# Editing a minibinder against a Methylophilus PEP-CTERM protein

A lysine stood out at this site, at the start of a strand and close to acidic loops. Its side chain offered both a positive tip for pairing charges and a hydrocarbon stem for packing. It belonged to the target, a PEP-CTERM sorting domain-containing protein from an unclassified Methylophilus, possibly represented here by a single domain. All structures and binding effects below were computed, and none was measured.

Target sequence: MGAYDNSIAQGVGSGLDTITLNAGDVFNISVSVDDLWSAGALPRFSTADGLNGNLYATATDDSGEAVGTLIGINYGPVTMDGFTANFGQLVGRIGSTYIALGTSYSGVAAESGVLKLYYWDSNFGDNAGKIAVNVTTVPEPENAAMLFAGLAAISLLAKRKSR

Starting binder, 71 residues: QITFLLFRNARSGRWQLFPMSPEEERAYLRFRRRYRGNALLADREFDRLFPGVSTEAAFHRAMAALDELVR

Structure prediction before any mutation:
């Protein structure tokens, strides 16, 4: 396997596996907006939303650049396998469906399968940085119902004891 | 909820993704804080310290070693 297995430039099936989802499952993705990665020399920093506009260093981001430095710019979108997303964007795939995830995504799995993650880049470069990707599923309906029933029971007990 | 660390292996150039336990995530964040808002510098230091991370088992060993460093 080549050095670019999870880059879209190496082909559609090379993404990185996270969790298995069933069609209809609700899931959420989050990456802190201060958690940046780089596609190379300045100005190539971006959030997980990718290189989609001017980005200036802040006091709280992790670029290590002086506040106000131009650290990223728009390098245009990347289209591969019929899907378009920002250069350097975090992209997901379930089955045959691509999803532009970015820093925040909430949605429903259209197909069953493993959620795969991609760095959306047509070429291998001097990428740097690590990002922490939070993957959350909504509790299953039975668990949610039991949770709500438990909260309701606790509320009823509290009302009986309060005057 | 599962937090995954997504990064490119500095030696092979392959992207990789490993789940972190809550304890591992805390250790990683403590390690990053030593670099005061320069997480890319922290990430390069991680790669220097643990260049052989290419499997989930090696990742968890590296995270345990990282936890010892940041205590």
């Amino acid at each position: 396997m080549g050095a670019y297995d999870n880059s879209i430039a190496q082909g559609v099936g090379s993404g990185l596996d996270t969790i298995t989802l069933n069609a209809g499952d609700v899931f959420n993705i989050s990456v802190s907006v201060d958690d940046l990665w780089s596609a190379g020399a300045l100005p190539r920093f971006s959030t997980a939303d990718g290189l989609n506009g001017n980005l200036y260093a802040t006091a709280t981001d992790d670029s290590g650049e002086a506040v106000g430095t131009l650290i990223g710019i728009n390098y245009g979108p990347v289209t591969m396998d019929g899907f378009t997303a920002n250069f350097g964007q975090l992209v997901g795939r379930i089955g045959s469906t691509y999803i532009a995830l970015g820093t925040s995504y909430s949605g429903v799995a259209a197909e069953s399968g493993v959620l795969k993650l991609y760095y959306w880049d047509s070429n291998f470069g001097d990428n740097a940085g690590k990002i922490a990707v939070n993957v959350t599923t909504v509790p299953e309906p039975e668990n949610a119902a039991m949770l709500f029933a438990g909260l309701a029971a606790i509320s009823l007990l509290a009302k009986r004891k309060s005057r | 909820q599962i937090t995954f660390l997504l990064f490119r292996n500095a030696r092979s150039g392959r992207w990789q993704l490993f789940p972190m336990s809550p304890e591992e995530e805390r250790a990683y964040l403590r390690f990053r804080r030593r670099y005061r808002g320069n997480a890319l510098l922290a990430d390069r230091e991680f790669d220097r310290l643990f260049p052989g991370v290419s499997t989930e088992a090696a990742f968890h060993r590296a995270m345990a070693a990282l936890d010892e460093l940041v205590r």

That lysine was the target's Lys130. The binder's first strand paired with the target's backbone at Ile131, Val133 and Val135, while its helices reached the loops bearing the target's Asp35 and Asp62. Each variant was made from, and compared with, the best design so far, called the working design. Edited residues always belong to the binder, and the partners they touch to the target.

## Arg14His and Phe46Gln

Arg14, in the second strand, grazed the target's Ala3, and Phe46, in the second helix, packed on Lys130. The binder with both edits was predicted to bind far less avidly than the starting design. It found no reliable pose, perhaps because glutamine covered the lysine's stem poorly, though Arg14His could also have contributed.

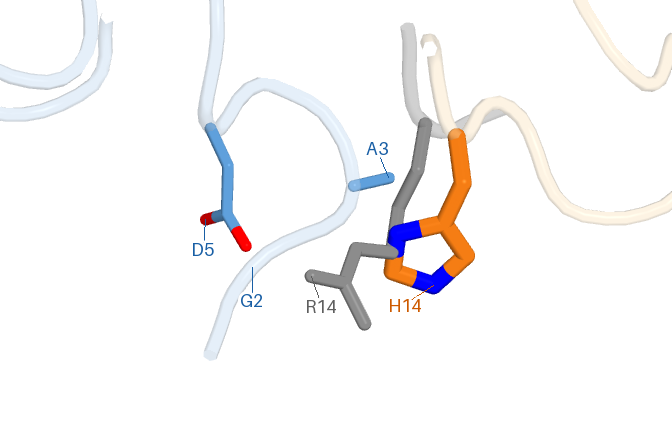
Arg14His near the target's Gly2, Ala3 and Asp5, with the old side chain gray, the new one orange and target residues blue. These views use one predicted model apiece and draw its polar contacts as dashes; the text follows the consensus of the predictions, so the two can differ.

## Phe7Trp and Ala42Glu

Phe7, in the first strand, lay against the target's Lys130, while Ala42, in the second helix, had no steady partner. All told, this variant was predicted to bind more strongly, and it became the working design. Trp7 kept the lysine contact, possibly covering more of its stem. Glu42 sat near the like-charged Asp62, and the binder's Leu17 lost the target's Leu117. Neither edit could be credited alone.

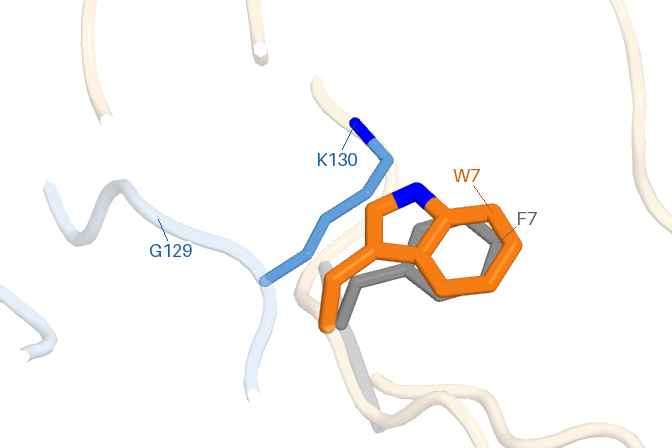
Phe7Trp beside the target's Gly129 and Lys130.

## Ala39Pro and Thr55Asn

Ala39, in the second helix, packed on the target's Asp62 and hydrogen-bonded to its backbone; the loop residue Thr55 had no regular partner. This variant was a weaker predicted binder than the working design. Neither new residue held a steady contact, and the binder's Asn38 and Leu40 lost the target's Gly64 and Phe45. Proline lacks an amide hydrogen and may have shifted this stretch, but its effect was not isolated.

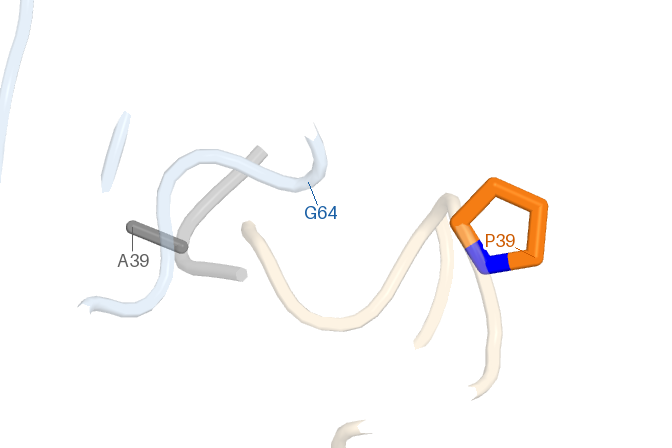
Ala39Pro near the target's Gly64.

## Met20Leu and Ala39Pro

Met20, in a loop, brushed the target's Ala132, and Ala39 held Asp62. With these edits, predicted binding was essentially untouched, and the working design stayed. Leu20 had no steady partner, while Pro39 packed on Asp62 and Gly64. The binder's Arg8 gained hydrogen bonds to the target's Asn127 and Gly129, perhaps offsetting packing lost by the binder's Leu5 and Leu6.

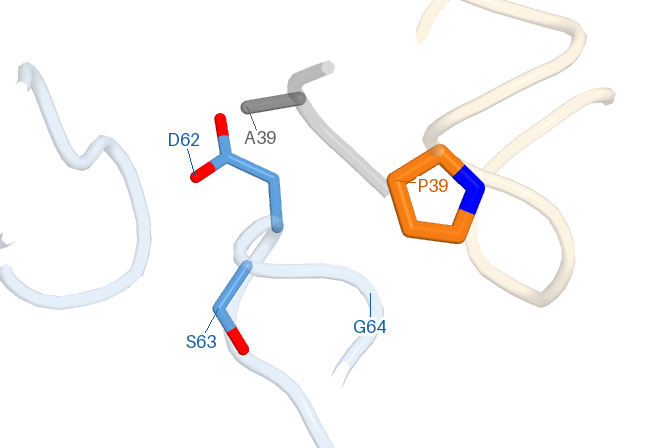
Ala39Pro beside the target's Asp62, Ser63 and Gly64.

## Leu17Glu and Tyr28Leu

Leu17, in the second strand, packed on the target's Leu16, and Tyr28, in the first helix, skimmed Lys130. As for this pair, the binder ended up binding far worse in the prediction. No dependable pose emerged. Placing a carboxylate against a leucine was a plausible cost, although losing the tyrosine ring may also have mattered.

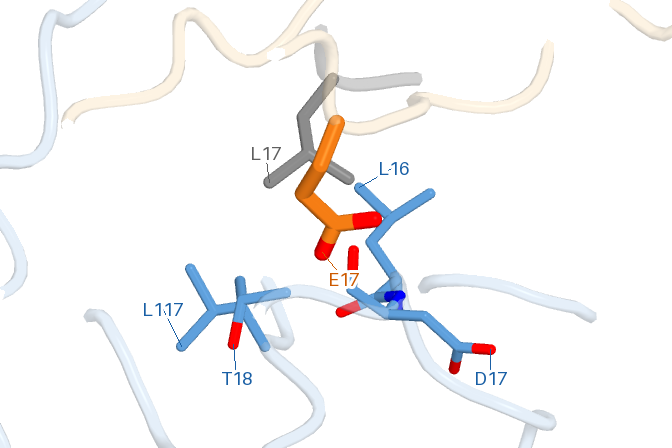
Leu17Glu near the target's Leu16, Asp17, Thr18 and Leu117.

## Ile2Leu and Phe4Met

Ile2 and Phe4 paired with the target's backbone at Val135 and Val133, and the Phe4 ring packed on Thr18, Ile19 and Val135. These edits greatly weakened predicted affinity, leaving the pose uncertain. Both preserved hydrophobicity, so shape may have mattered: leucine favors strands less than isoleucine does, and methionine lacks a flat, rigid face.

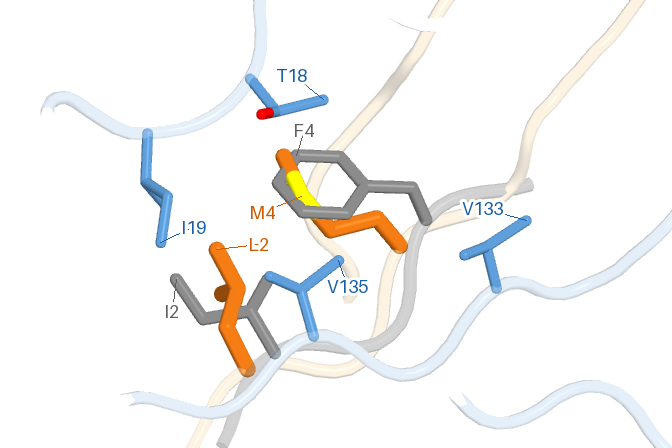
Phe4Met and Ile2Leu by the target's Thr18, Ile19, Val133 and Val135.

## Gln1Leu and Trp15Leu

Gln1 rested on the target's Thr136, while Trp15, in the second strand, spanned Asn6, Trp37, Tyr119 and Asn127. The edited binder was expected to bind much less avidly than the working design. It had no convincing placement. Leucine probably could not fill the space of the broad indole ring, though the terminal edit was not tested separately.

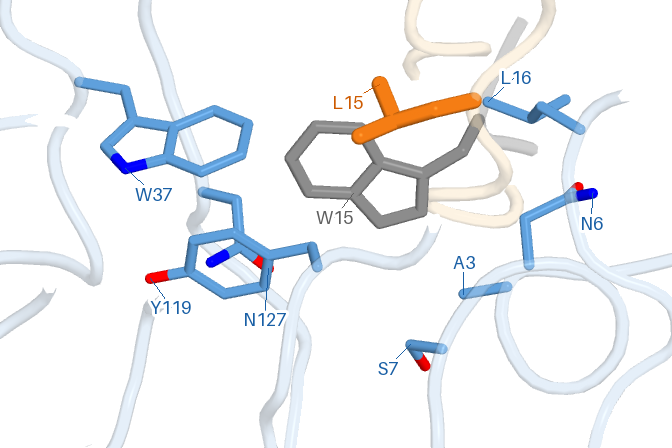
Trp15Leu among the target's Asn6, Trp37, Tyr119 and Asn127.

## Arg8Glu and Arg32Tyr

Arg8, in the first strand, hydrogen-bonded to the backbone of the target's Gly125 and packed on Asn127. Arg32, in the first helix, made a salt bridge with Asp35 and a hydrogen bond to the Lys130 backbone. Overall, the variant bound far more weakly as modelled, without a settled pose. Removing positive charges and adding a negative one probably suited these acidic loops poorly.

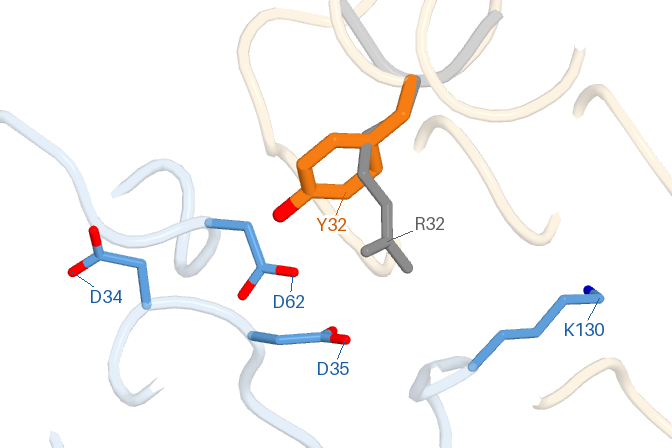
Arg32Tyr near the target's Asp34, Asp35, Asp62 and Lys130.

## Trp7Phe and Ala39Pro

Trp7 lay on the target's Lys130, and Ala39 was bonded to the Asp62 backbone. This variant was a much weaker predicted binder than the working design. Phe7 still touched the lysine, while Pro39 packed on Ser63 and Gly64, and the binder's Leu5, Asn38 and Leu40 lost contacts. Since the earlier proline variants fared less badly, the smaller ring was a reasonable suspect.

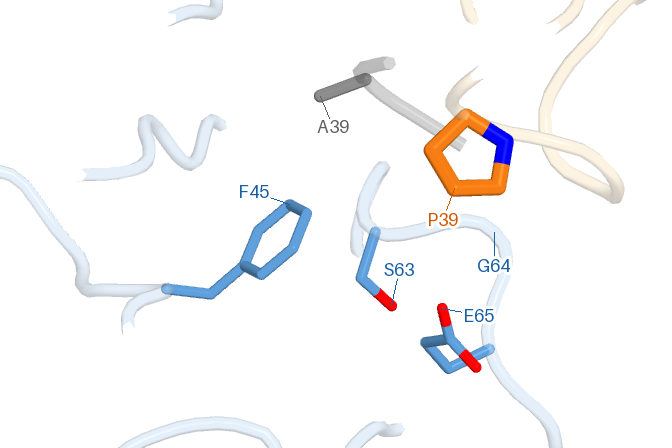
Ala39Pro near the target's Phe45, Ser63, Gly64 and Glu65.

## Leu5Trp and Leu40Phe

Leu5, in the first strand, packed on the target's Lys130, and Leu40, in the second helix, on Phe45 and Ala128. With both enlarged, binding was predicted to be severely compromised. No trustworthy pose remained, possibly because one or both rings crowded spaces that leucine had fitted.

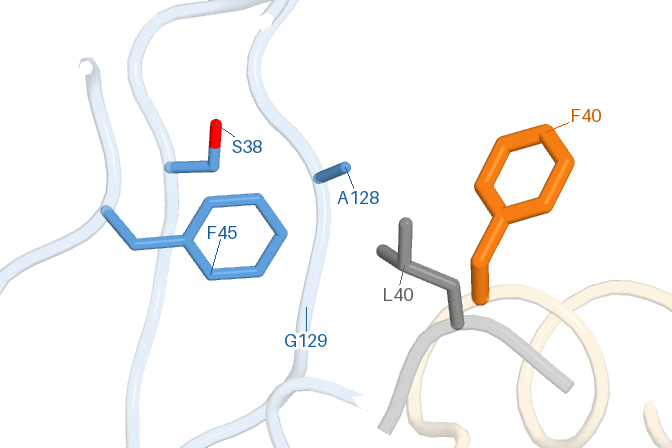
Leu40Phe near the target's Ser38, Phe45, Ala128 and Gly129.

## Gln1Thr and Phe4Trp

Gln1 touched the target's Thr136, and Phe4 sat against Thr18, Ile19 and Val135. Here the binder ended up with far worse predicted binding and no well-defined pose. Together with the methionine variant, this suggested a close fit around phenylalanine, although each replacement had come with a second edit.

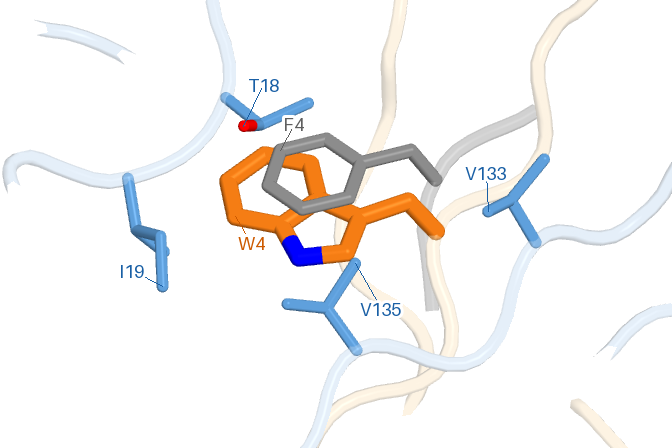
Phe4Trp by the target's Thr18, Ile19, Val133 and Val135.

## Gln1Glu and Gly37Pro

Gln1 lay on the target's Thr136, while Gly37, in a binder loop, lightly touched the stretch from Asp61 to Gly64. The pair sharply reduced computed affinity, and the binder could not be placed reliably. Glycine permits backbone angles that proline forbids, so the loop may have been distorted; the added charge was another possible cause.

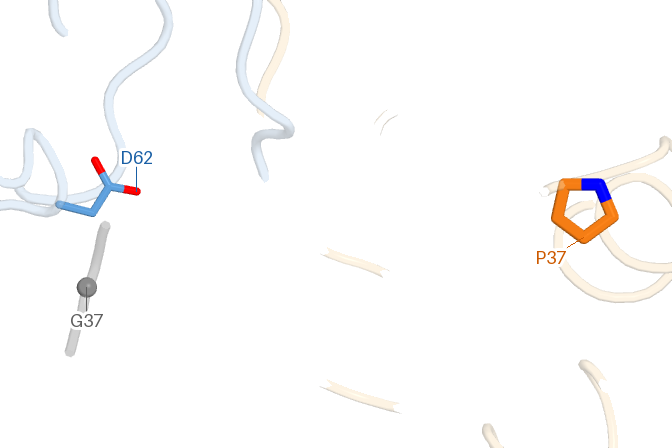
Gly37Pro near the target's Asp62.

## Trp7Gln and Gly13Val

Trp7 covered the target's Lys130, and Gly13, in the second strand, just reached Ala3. The binder with these edits was expected to bind far less avidly than the working design. Its pose was unresolved. Glutamine may have offered the lysine too little surface, or valine may have strained the backbone where glycine had fitted.

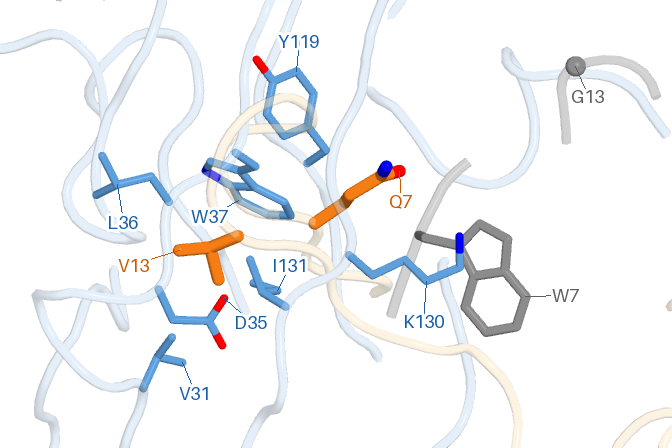
Gly13Val and Trp7Gln, with target residues including Trp37, Tyr119, Lys130 and Ile131.

## Ala39Pro and Pro51Arg

Ala39 packed on and hydrogen-bonded to the target's Asp62, whereas Pro51, further along the second helix, had no lasting partner. Taken together, the edits gave stronger predicted binding, and this variant became the working design.

Pro39 packed on Asp62 and Gly64, and the binder's Arg8 gained hydrogen bonds to the target's Asn127 and Gly129. Arg51 made no steady contact. Similar contacts had appeared in the Met20Leu variant without benefit, so they did not explain the gain. Arg51 may have helped through helix stability or overall charge.

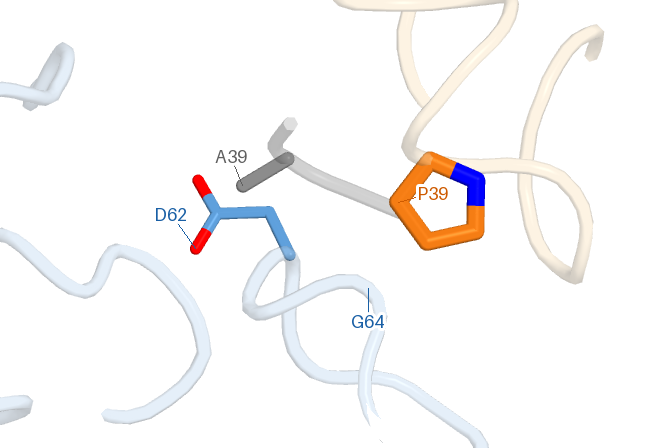
Ala39Pro beside the target's Asp62 and Gly64.

## Leu5Asp and Trp7Ile

Leu5 now only brushed the target's Ile131 and Ala132, while Trp7 still packed on Lys130. This variant was a far weaker predicted binder than the working design, with no credible pose. Aspartate is a poor strand former and may have disturbed the backbone pairing, while isoleucine removed the ring from beside the lysine.

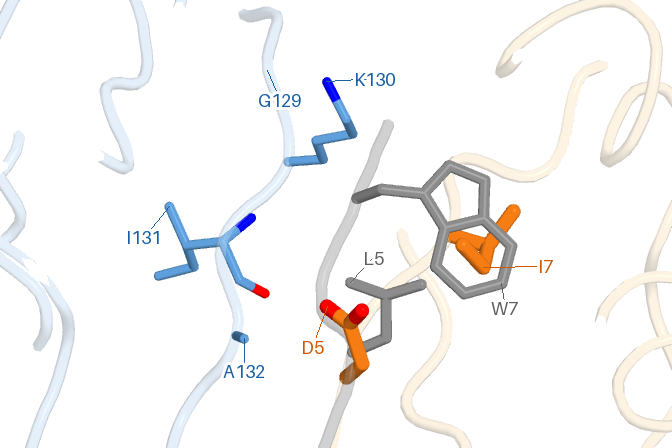
Leu5Asp and Trp7Ile along the target's Gly129, Lys130, Ile131 and Ala132.

## Pro39Leu and Asp43Gln

Pro39 packed on the target's Asp62 and Gly64, and Asp43, in the same helix, formed a salt bridge with Lys130. With these edits, modelled binding was badly compromised. Leu39 touched Phe45 instead, Gln43 made a hydrogen bond to Lys130, and the binder's Leu6, Trp15 and Leu17 each lost some packing. The lost charge pair, a shifted helix or both may have been responsible.

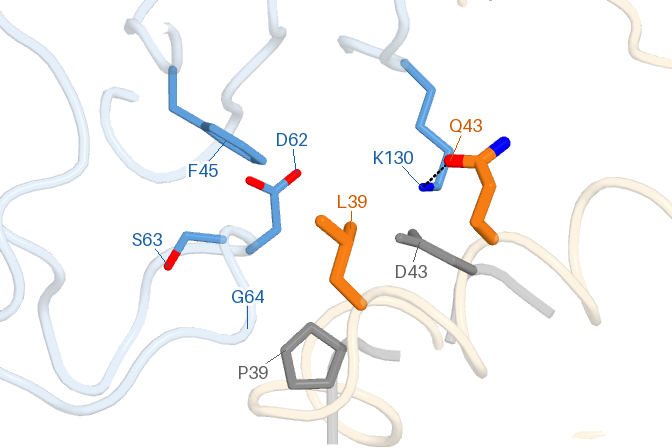
Pro39Leu and Asp43Gln near the target's Phe45, Asp62, Gly64 and Lys130.

## Arg8Ile and Arg14Lys

Arg8 hydrogen-bonded to the backbone of the target's Gly125, Asn127 and Gly129, and Arg14 engaged Met1 and Gly2. As for these edits, the binder came out far worse in predicted binding. Ile8 kept the packing on Asn127 and Ala128 and the backbone bond to Gly129, but lost the other hydrogen bonds. Lys14 merely grazed Gln10. Arginine's branched, hydrogen-donating tip probably mattered at one or both positions.

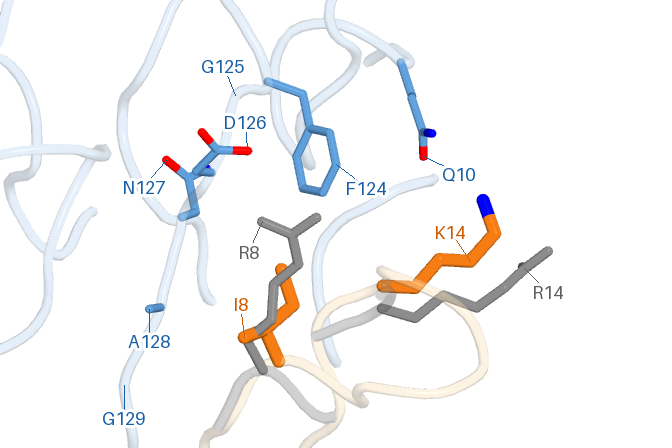
Arg8Ile and Arg14Lys with the target's Gln10 and its loop from Phe124 to Gly129.

## Leu17Phe and Ser54Thr

Leu17 packed on the target's Leu16, Thr18 and Leu117, while the loop residue Ser54 had no steady partner. The pair greatly lowered predicted affinity. Phe17 retained only Leu16, Thr54 found no partner, and the binder's Leu6 lost the target's Val133. The ring likely fitted this patch less well than a branched aliphatic chain.

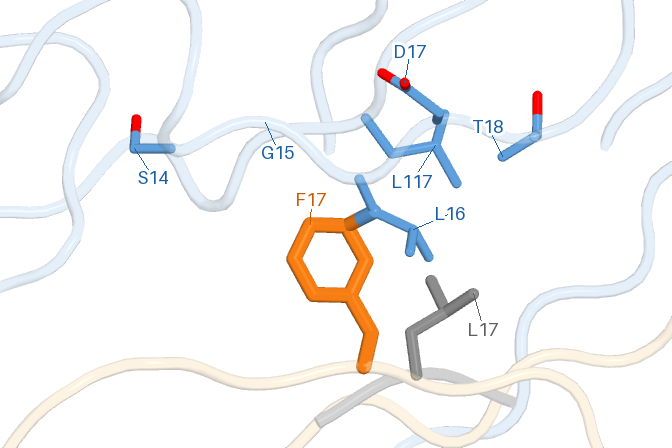
Leu17Phe by the target's Leu16, Thr18 and Leu117.

## Gln1Thr and Leu6Asp

Gln1 skimmed the target's strand from Asn134 to Thr136. Leu6 packed on Trp37, Ile131 and Val133 and paired with the Ile131 backbone. The edited binder was expected to bind much less avidly than the working design, and no secure pose was found. Burying a carboxylate among those nonpolar side chains was the likeliest cost.

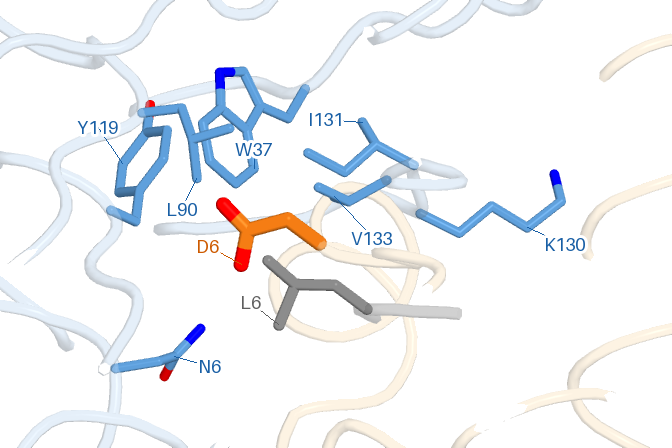
Leu6Asp among the target's Trp37, Leu90, Ile131 and Val133.

## The best design

The best design carried Phe7Trp, Ala39Pro, Ala42Glu and Pro51Arg. It was predicted to bind far better than the starting binder, with a confidently modelled interface.

Final sequence: QITFLLWRNARSGRWQLFPMSPEEERAYLRFRRRYRGNPLLEDREFDRLFRGVSTEAAFHRAMAALDELVR

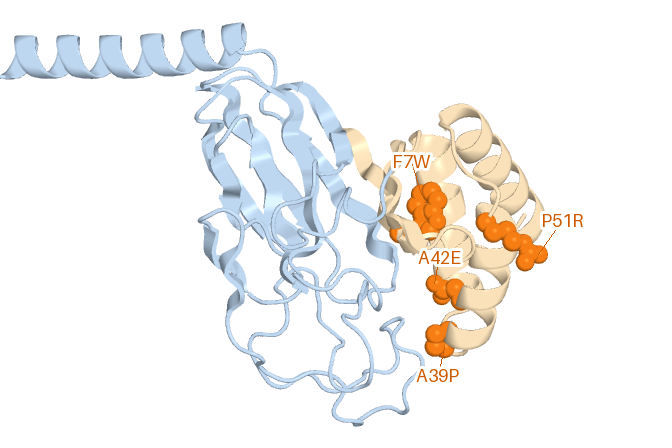
The final complex, with the target pale blue, the binder pale orange and side chains that differ from the start as orange spheres.

## What this target wants from a binder

The predictions favored a strand paired with the target's Ile131, Val133 and Val135, supported by closely fitted nonpolar side chains. On the binder, these were Phe4 against Thr18 and Ile19, Leu6 against Trp37, Leu17 against Leu16 and Leu117, and the broad Trp15 ring across Asn6, Trp37 and Asn127.

The target's Lys130 was best served by both packing and charge, from the binder's aromatic Trp7 and Phe46 and its acidic Glu42 and Asp43. The predictions also favored arginine at binder positions 8 and 14, for hydrogen bonds to the target's backbone, and at 32, for salt bridges with Asp35 and Asp62. Proline at 39 could pack on the target's Asp62 loop, but its outcome varied with the accompanying edit.

The predictions disfavored variants with acids at binder positions 5, 6, 8 or 17, larger rings at 4, 5, 17 or 40, smaller side chains at 7 or 15, or replacements for Gly13 and Gly37. Because edits always came in pairs, each of these preferences remained an inference.